Designing a minibinder against a Chloroflexota 8-oxo-dGTP diphosphatase

The surface covered by the binder consisted of a beta strand, a neighbouring helix and adjoining loops on an 8-oxo-dGTP diphosphatase from Chloroflexota. It offered backbone groups for hydrogen bonding and a mixture of nonpolar, polar and charged side chains.

Target sequence: MTQNSTTQIRRVVSAILMNEQGTVLLQQRDNADLKPDLPYPGYWTFFGGAVEPGEEPGDAIRRELLEELEIEAVLKFWQSYQCPARTIPGEVVTINYVYIGRLDRDLATMTLHEGQKMDYFSQSASTALELAFMQSPVLANFFEQRRILFNEADDE

Starting sequence of the 68-residue binder: MIKFKKATYKMAKDEDGKEFYVLTMTLDDDDDDDDDDDDDNSLIFINSNPENAKFNIKLAKKYASKVV

The two are predicted to dock like this:
């Protein structure tokens, strides 16, 4: 019954971008020596960022992809997730709106403006990564659904 | 691998009566003693698409010791 009303909710957006080979594009975050206050330094993560005041999540993710990669992609909202607050610096309630889309661009044709590098990962290769922001179960969930989300062949 | 002790799955409605689905997975080794009923120890998925809900339940069965 008693409710703590000092809650501030931070809204972020992410994109899971998959090519025709079924691999997903991830970025590696900068190391701590370059950005000492960066959470999850050196971890891999989806592309994305914070939703700005007055901005809709769909516009935020499109803006982030233009800023970080200079790309446009057709995006579909998938679902949102909330990290356990104790896994977030400052324990701020953070809701991540996750979008999905196809991207069939070679790495060499794209420019990375944030983070130290990017690469495409298969489902199996992604299990060897340290993913930021509880994204390992999120990505596993995506790979289980990808056939339906992208209308790939499904014998159900 | 991240382990969850419990997962719960429910349908809820927003202020406009539109259905959405919530999967809550609570971390296994949390001993946070601030408040026993606190949700700050959970990974929560929220969506309004019932077809996604089936896969969220499948995820819960993979990552949680108990699914309610």
């Amino acid at each position: 019954m008693t409710q703590n009303s000092t809650t501030q909710i931070r809204r972020v957006v992410s994109a899971i971008l998959m090519n025709e080979q079924g691999t997903v594009l991830l970025q590696q975050r900068d190391n701590a020596d370059l950005k000492p206050d960066l959470p999850y330094p050196g971890y891999w993560t989806f592309f994305g960022g914070a939703v700005e005041p007055g901005e809709e999540p769909g516009d935020a993710i499109r803006r982030e992809l233009l800023e970080e990669l200079e790309i446009e992609a057709v995006l579909k909202f998938w679902q949102s997730y909330q990290c356990p607050a104790r896994t977030i610096p400052g324990e701020v309630v953070t809701i991540n709106y996750v979008y999905i889309g196809r991207l069939d661009r070679d790495l060499a044709t794209m420019t990375l403006h944030e983070g130290q590098k990017m690469d495409y990962f298969s489902q199996s290769a992604s299990t060897a990564l340290e993913l930021a922001f509880m994204q390992s179960p999120v990505l596993a969930n995506f790979f289980e659904q990808r056939r339906i989300l992208f209308n790939e062949a499904d014998d159900e | 691998m991240i382990k969850f002790k419990k997962a719960t799955y429910k349908m809820a409605k927003d202020e406009d009566g539109k259905e959405f689905y919530v999967l809550t997975m609570t971390l296994d080794d949390d001993d946070d003693d601030d408040d026993d009923d606190d949700d700050d120890n959970s990974l929560i998925f929220i969506n309004s698409n019932p077809e996604n809900a089936k896969f969220n339940i499948k995820l819960a069965k993979k990552y949680a010791s108990k699914v309610v």

All structures and binding effects described here were computed rather than measured, and they may be mistaken. In the starting model, the binder's third strand paired with the target strand at Ser80 and Gln82. Its helix lay against the target helix, and its aspartate-rich loop passed the target's Arg86.

The first candidate carried D40A and L59F, which together were predicted to help binding. In the binder's loop, Ala40 kept the backbone hydrogen bonds to the target's Ala85 and Arg86 while removing a negative charge near its Glu91. In the helix, Leu59 had rested on the target's Asn141, whereas Phe59 also covered Pro137 and Ala140. Either reduced repulsion or broader packing could have contributed. Both mutations were carried forward in the best design so far.

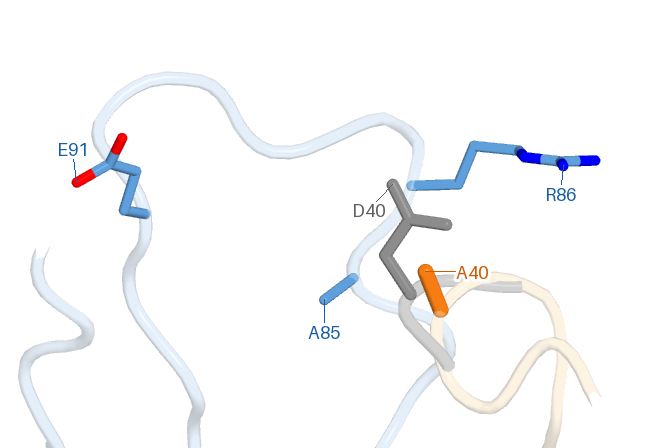
D40A is shown near the target's Ala85, Arg86 and Glu91, with the old side chain gray, the new one orange and target residues blue. These views use one predicted model apiece and draw its polar contacts as dashes; only those that persist from model to model count as bonds in the text.

S42Y and N47L were evaluated next, and the result was modelled as a much looser binder than the best design so far. On the third strand, Tyr42 settled against the target's Cys83 and Pro84, which serine had only grazed. Leu47 still touched the target's Gln79 but could not form the hydrogen bond that asparagine had made. That loss, or the extra bulk at position 42, may have been responsible.

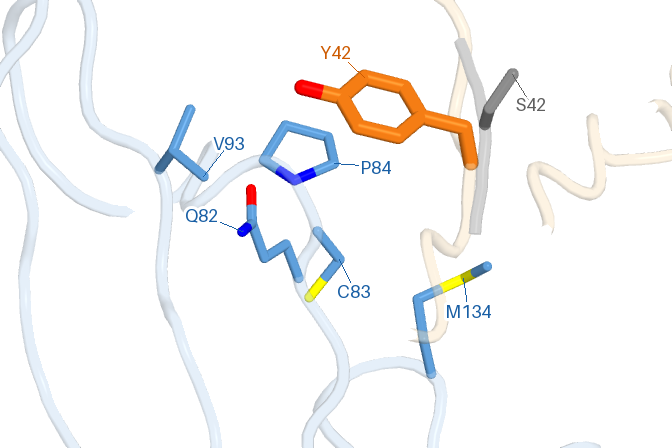
S42Y is shown with the target's Gln82, Cys83, Pro84 and Met134.

Given A40S and F55Y, the candidate was expected to roughly equal the best design so far in binding. Ser40 kept the backbone bond to the target's Ala85, though not to Arg86. In the helix, Tyr55 lay against the target's Gln145 and Ile148 as phenylalanine had, suggesting that the added hydroxyl changed little. Neither mutation was kept.

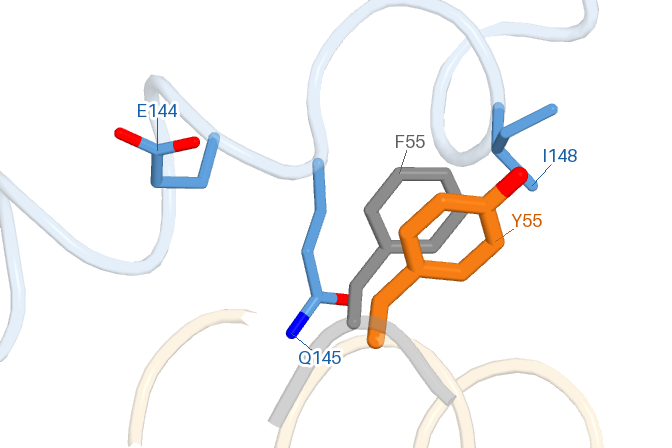
F55Y is shown beside the target's Glu144, Gln145 and Ile148.

With N41M, the binder was predicted to hold the target less firmly. This loop residue exchanged its contact with the target's Arg86 for one with Met134. The backbone bond to the target's Ala85 shifted from binder Ala40 to Ser42, and binder Leu27 left the target's Pro84. The new nonpolar contact apparently did not make up for the rearrangement.

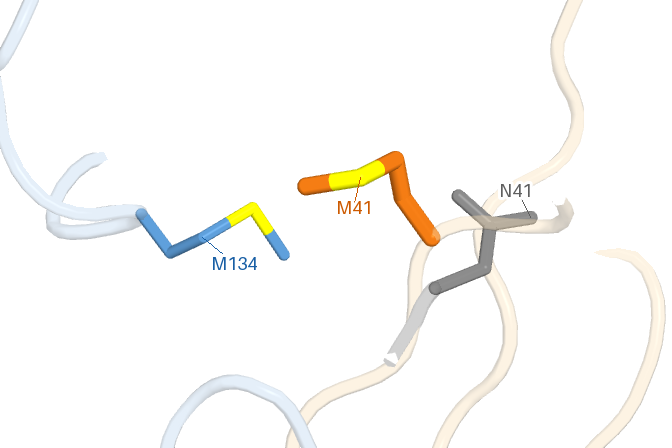
N41M is shown near the target's Met134, with the old binder laid onto the new pose.

When F45L was tried, predicted binding went down. Phe45, on the third strand, had lain against Gln79 and Tyr81 of the target strand and Val138 and Asn141 of the target helix. Leucine made only glancing contacts. Nonpolar character alone thus seemed insufficient without the ring's reach across both elements.

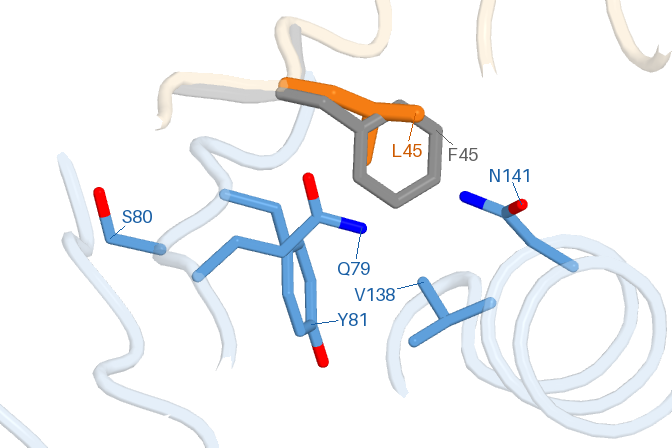
F45L is shown among the target's Gln79, Tyr81, Val138 and Asn141.

M1P and A40D in the binder were expected to lower affinity. Met1 had touched the target's Pro137, and Ala40 had bonded to its Ala85 and Arg86, but neither replacement kept a lasting contact. Binder Phe4, Leu27 and Phe59 also lost some packing. The cost could not be assigned to either mutation alone.

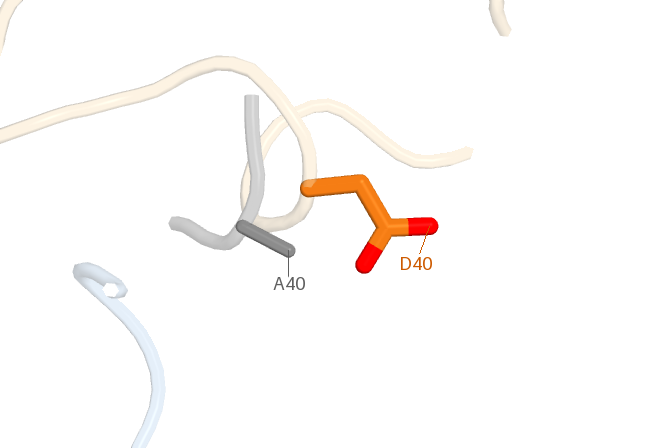
A40D is shown with the old binder laid onto the new pose and no target residue near enough to draw.

For this binder, L43N was predicted to hinder binding severely. Leu43, on the third strand, had nestled against the target's Tyr81, Met134 and Pro137. With asparagine, the binder could not be placed reliably on the target. A likely reason was that an amide, although similar to leucine in size, is costly to bury against a nonpolar patch.

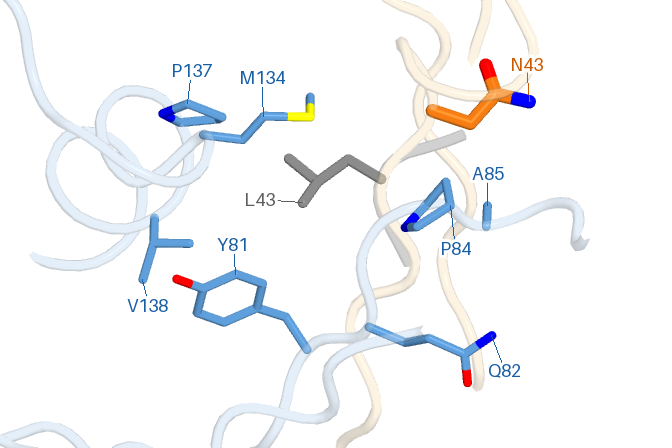
L43N is shown with target residues including Tyr81, Met134 and Pro137.

The next candidate combined L27K and L43F, and it was computed to bind far more loosely than the best design so far. On the second strand, Lys27 gave up leucine's contact with the target's Pro84. Phe43 still met the target's Met134 and Pro137 but no longer its Tyr81. A charge at a nonpolar contact and an ill-fitting ring were both plausible causes.

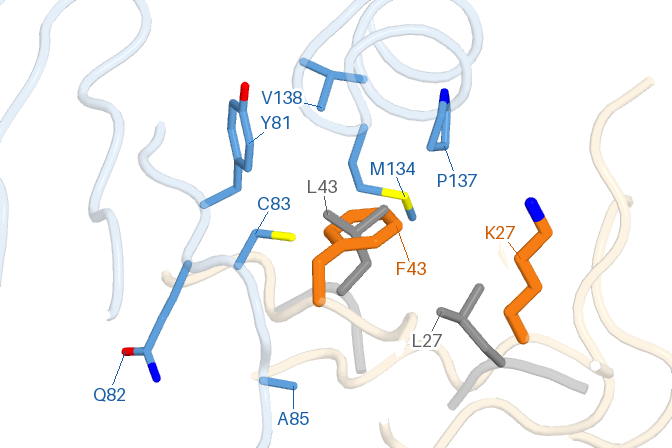
L43F and L27K are shown with target residues including Tyr81, Met134 and Pro137.

Given F45S, the binder was expected to fall far short of the best design so far. No dependable bound arrangement emerged. Serine is polar and even smaller than leucine, so the result supported the inference that position 45 needed a large nonpolar surface between the target's Tyr81 and Val138.

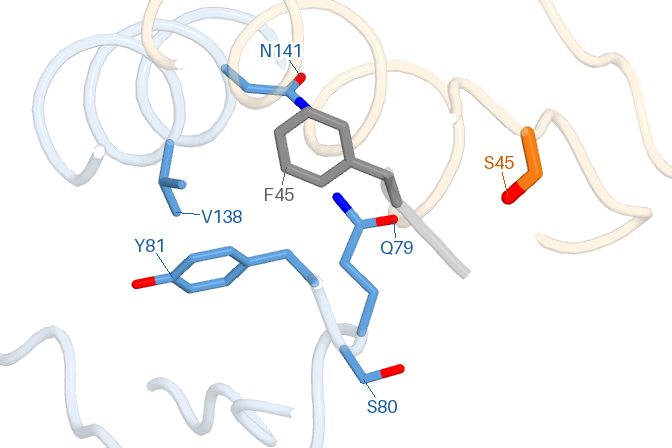
F45S is shown laid onto the earlier design's pose, near the target's Gln79, Tyr81, Val138 and Asn141.

With D29H and F45L, the modelled binder held the target much less firmly. Leu45 again only brushed the surface that phenylalanine had covered, and His29 lost the salt bridge from the binder's loop to the target's Arg86. The decline exceeded that of F45L alone, suggesting that the acidic side chain was useful, at least once position 45 was weakened.

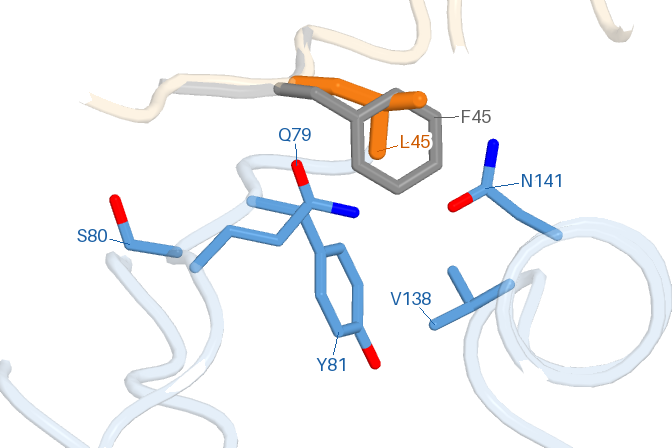
F45L is shown against the target's Gln79, Ser80, Tyr81, Val138 and Asn141.

After I46Q, predicted binding stayed about level. Both residues hydrogen-bonded to the target's Ser80 through the binder's main chain, which probably explained why a polar side chain could replace a nonpolar one on this strand. The mutation was not retained.

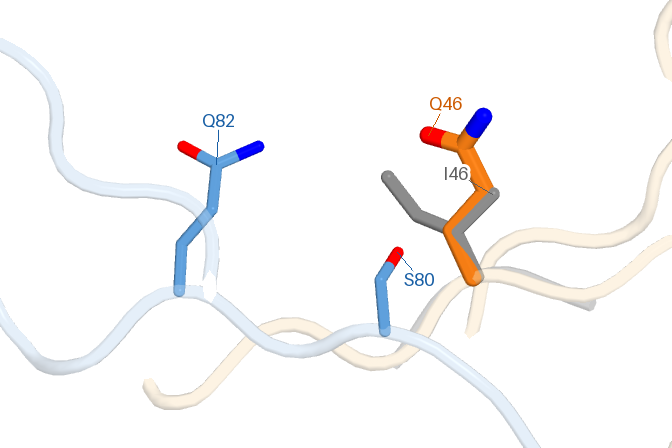
I46Q is shown beside the target's Ser80 and Gln82.

S42Q and I44S, both in the binder's third strand, were expected to reduce affinity. Gln42 skimmed the target much as serine had, and Ser44 preserved the backbone pairing with the target's Gln82, so these contacts did not explain the decline. Elsewhere, binder Phe4, Leu27 and Ala40 parted from the target's Met134, Pro84 and Ala85, respectively. Losing a beta-branched residue may have made the strand less stable, though that mutation was not tested alone.

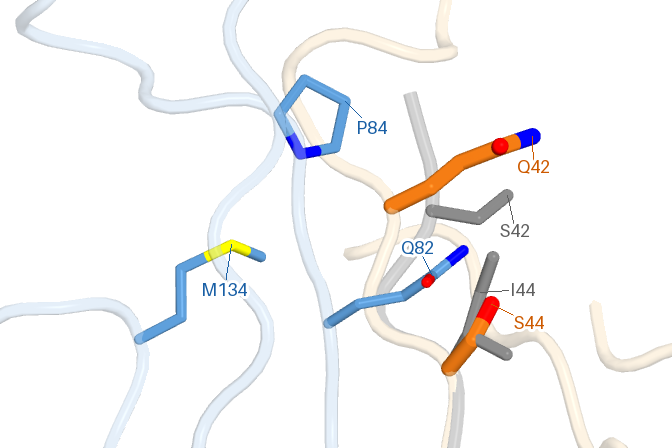
I44S and S42Q are shown with the target's Gln82, Pro84 and Met134.

For this binder, A40D with F55H was predicted to be about neutral. His55 kept the contacts with the target's Gln145 and Ile148, as the other rings had, and Asp40 kept the backbone bond to its Ala85. Restoring aspartate without evident cost hinted that L59F had mattered more in the first candidate, although the accompanying mutation left this uncertain. The best design so far was unchanged.

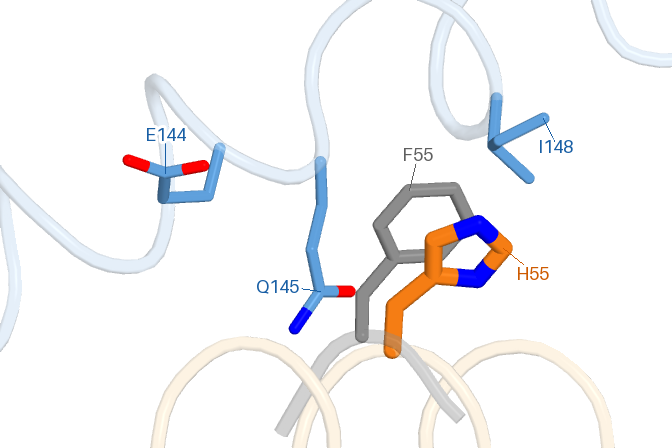
F55H is shown beside the target's Glu144, Gln145 and Ile148.

N52V was then evaluated, and the result was modelled as a tighter binder than the best design so far. Asn52, in the binder's helix, had hydrogen-bonded to the backbone of the target's Trp78. Valine instead packed against Trp78 and Gln79, with no contact changes elsewhere. Because a hydrogen bond must compete with water, a compact nonpolar contact may have been worth more here. This candidate became the best design so far.

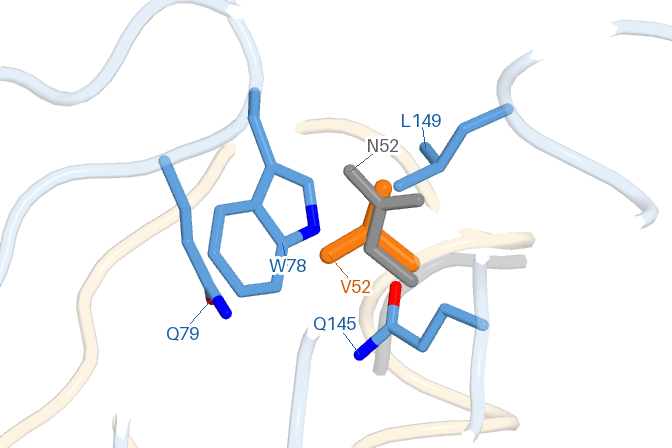
N52V is shown with the target's Trp78, Gln79, Gln145 and Leu149.

Given F4G, the candidate was expected to fall short of the Val52 design in binding. Phe4, on the first strand, had covered the target's Met134 and Pro137, whereas glycine made no persistent contact. New packing by binder Leu27 and Ile44 apparently did not compensate, and glycine may also have made the strand more flexible.

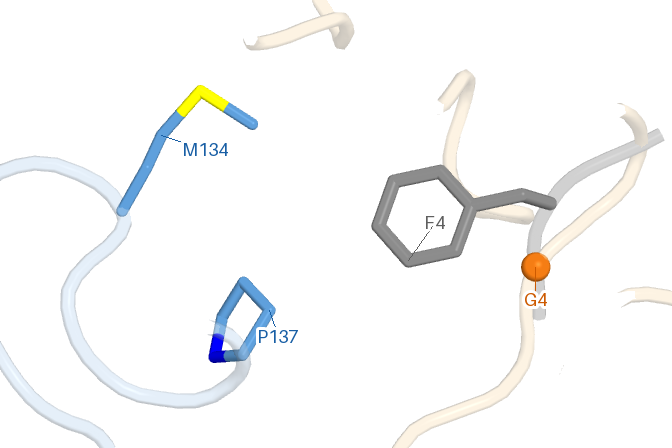
F4G is shown near the target's Met134 and Pro137.

With M1S and F20I, the binder was predicted to hold the target about as firmly as before. Neither the terminal residue nor position 20, on the second strand, engaged the target consistently in the parent or the candidate. Contacts elsewhere were both gained and lost, and the mutations were not kept.

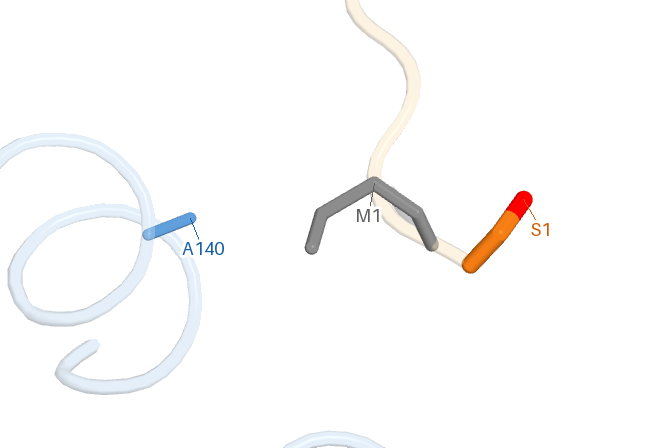
M1S is shown near the target's Ala140.

I44V in the binder was expected to leave affinity essentially intact. Valine maintained the backbone pairing with the target's Gln82. Unlike the serine tried earlier, it also shared isoleucine's beta branching, which may have preserved the strand's shape. Ile44 remained in the design.

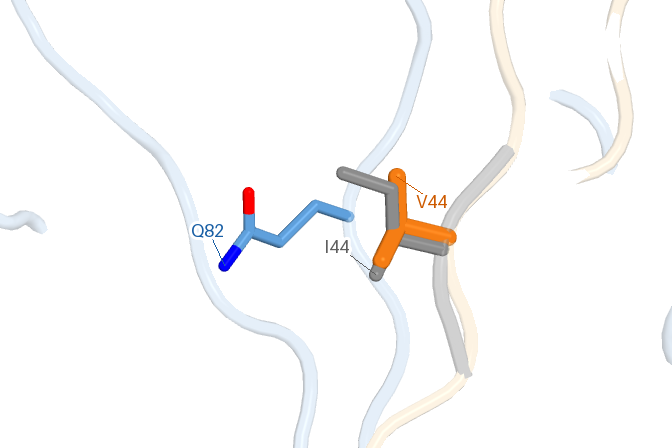
I44V is shown beside the target's Gln82.

The best design overall therefore carried D40A, L59F and N52V. It was predicted to bind far better than the starting design, and its interface was modelled with confidence.

Final sequence: MIKFKKATYKMAKDEDGKEFYVLTMTLDDDDDDDDDDDDANSLIFINSNPEVAKFNIKFAKKYASKVV

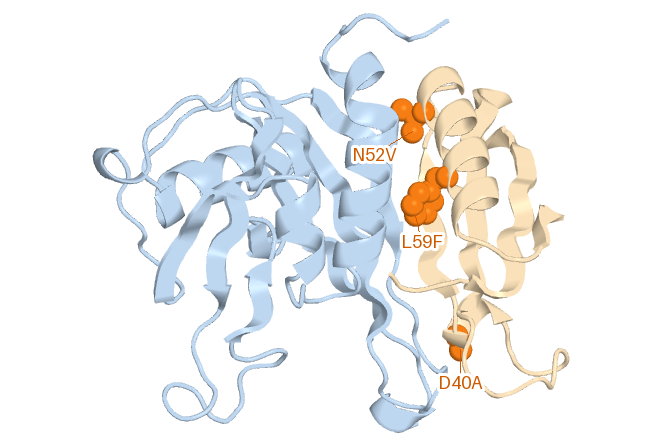
The final complex is shown with the target pale blue, the binder pale orange and the side chains changed by D40A, N52V and L59F as orange spheres.

The predictions favored a binder that paired a strand with the target's Ser80 and Gln82 and anchored it with well-fitted nonpolar side chains. On the binder, these were leucine at position 43, against the target's Tyr81, Met134 and Pro137, and phenylalanine at position 45, spanning strand and helix, with support from Phe4. Binder positions 44 and 46 bonded through the backbone and accepted valine and glutamine, respectively. Along the binder's helix, the models favored a compact nonpolar residue at 52, tolerated each ring tried at 55, and preferred phenylalanine at 59 when introduced with Ala40.

The predictions disfavored a polar residue at binder position 43, smaller residues at 45, glycine at 4 and methionine at 41. With less certainty, because the mutations came in pairs, they also supported keeping the binder's Leu27, Asp29 and Asn47, a small residue at 42 and a beta-branched one at 44, and avoiding a bulky ring at 43.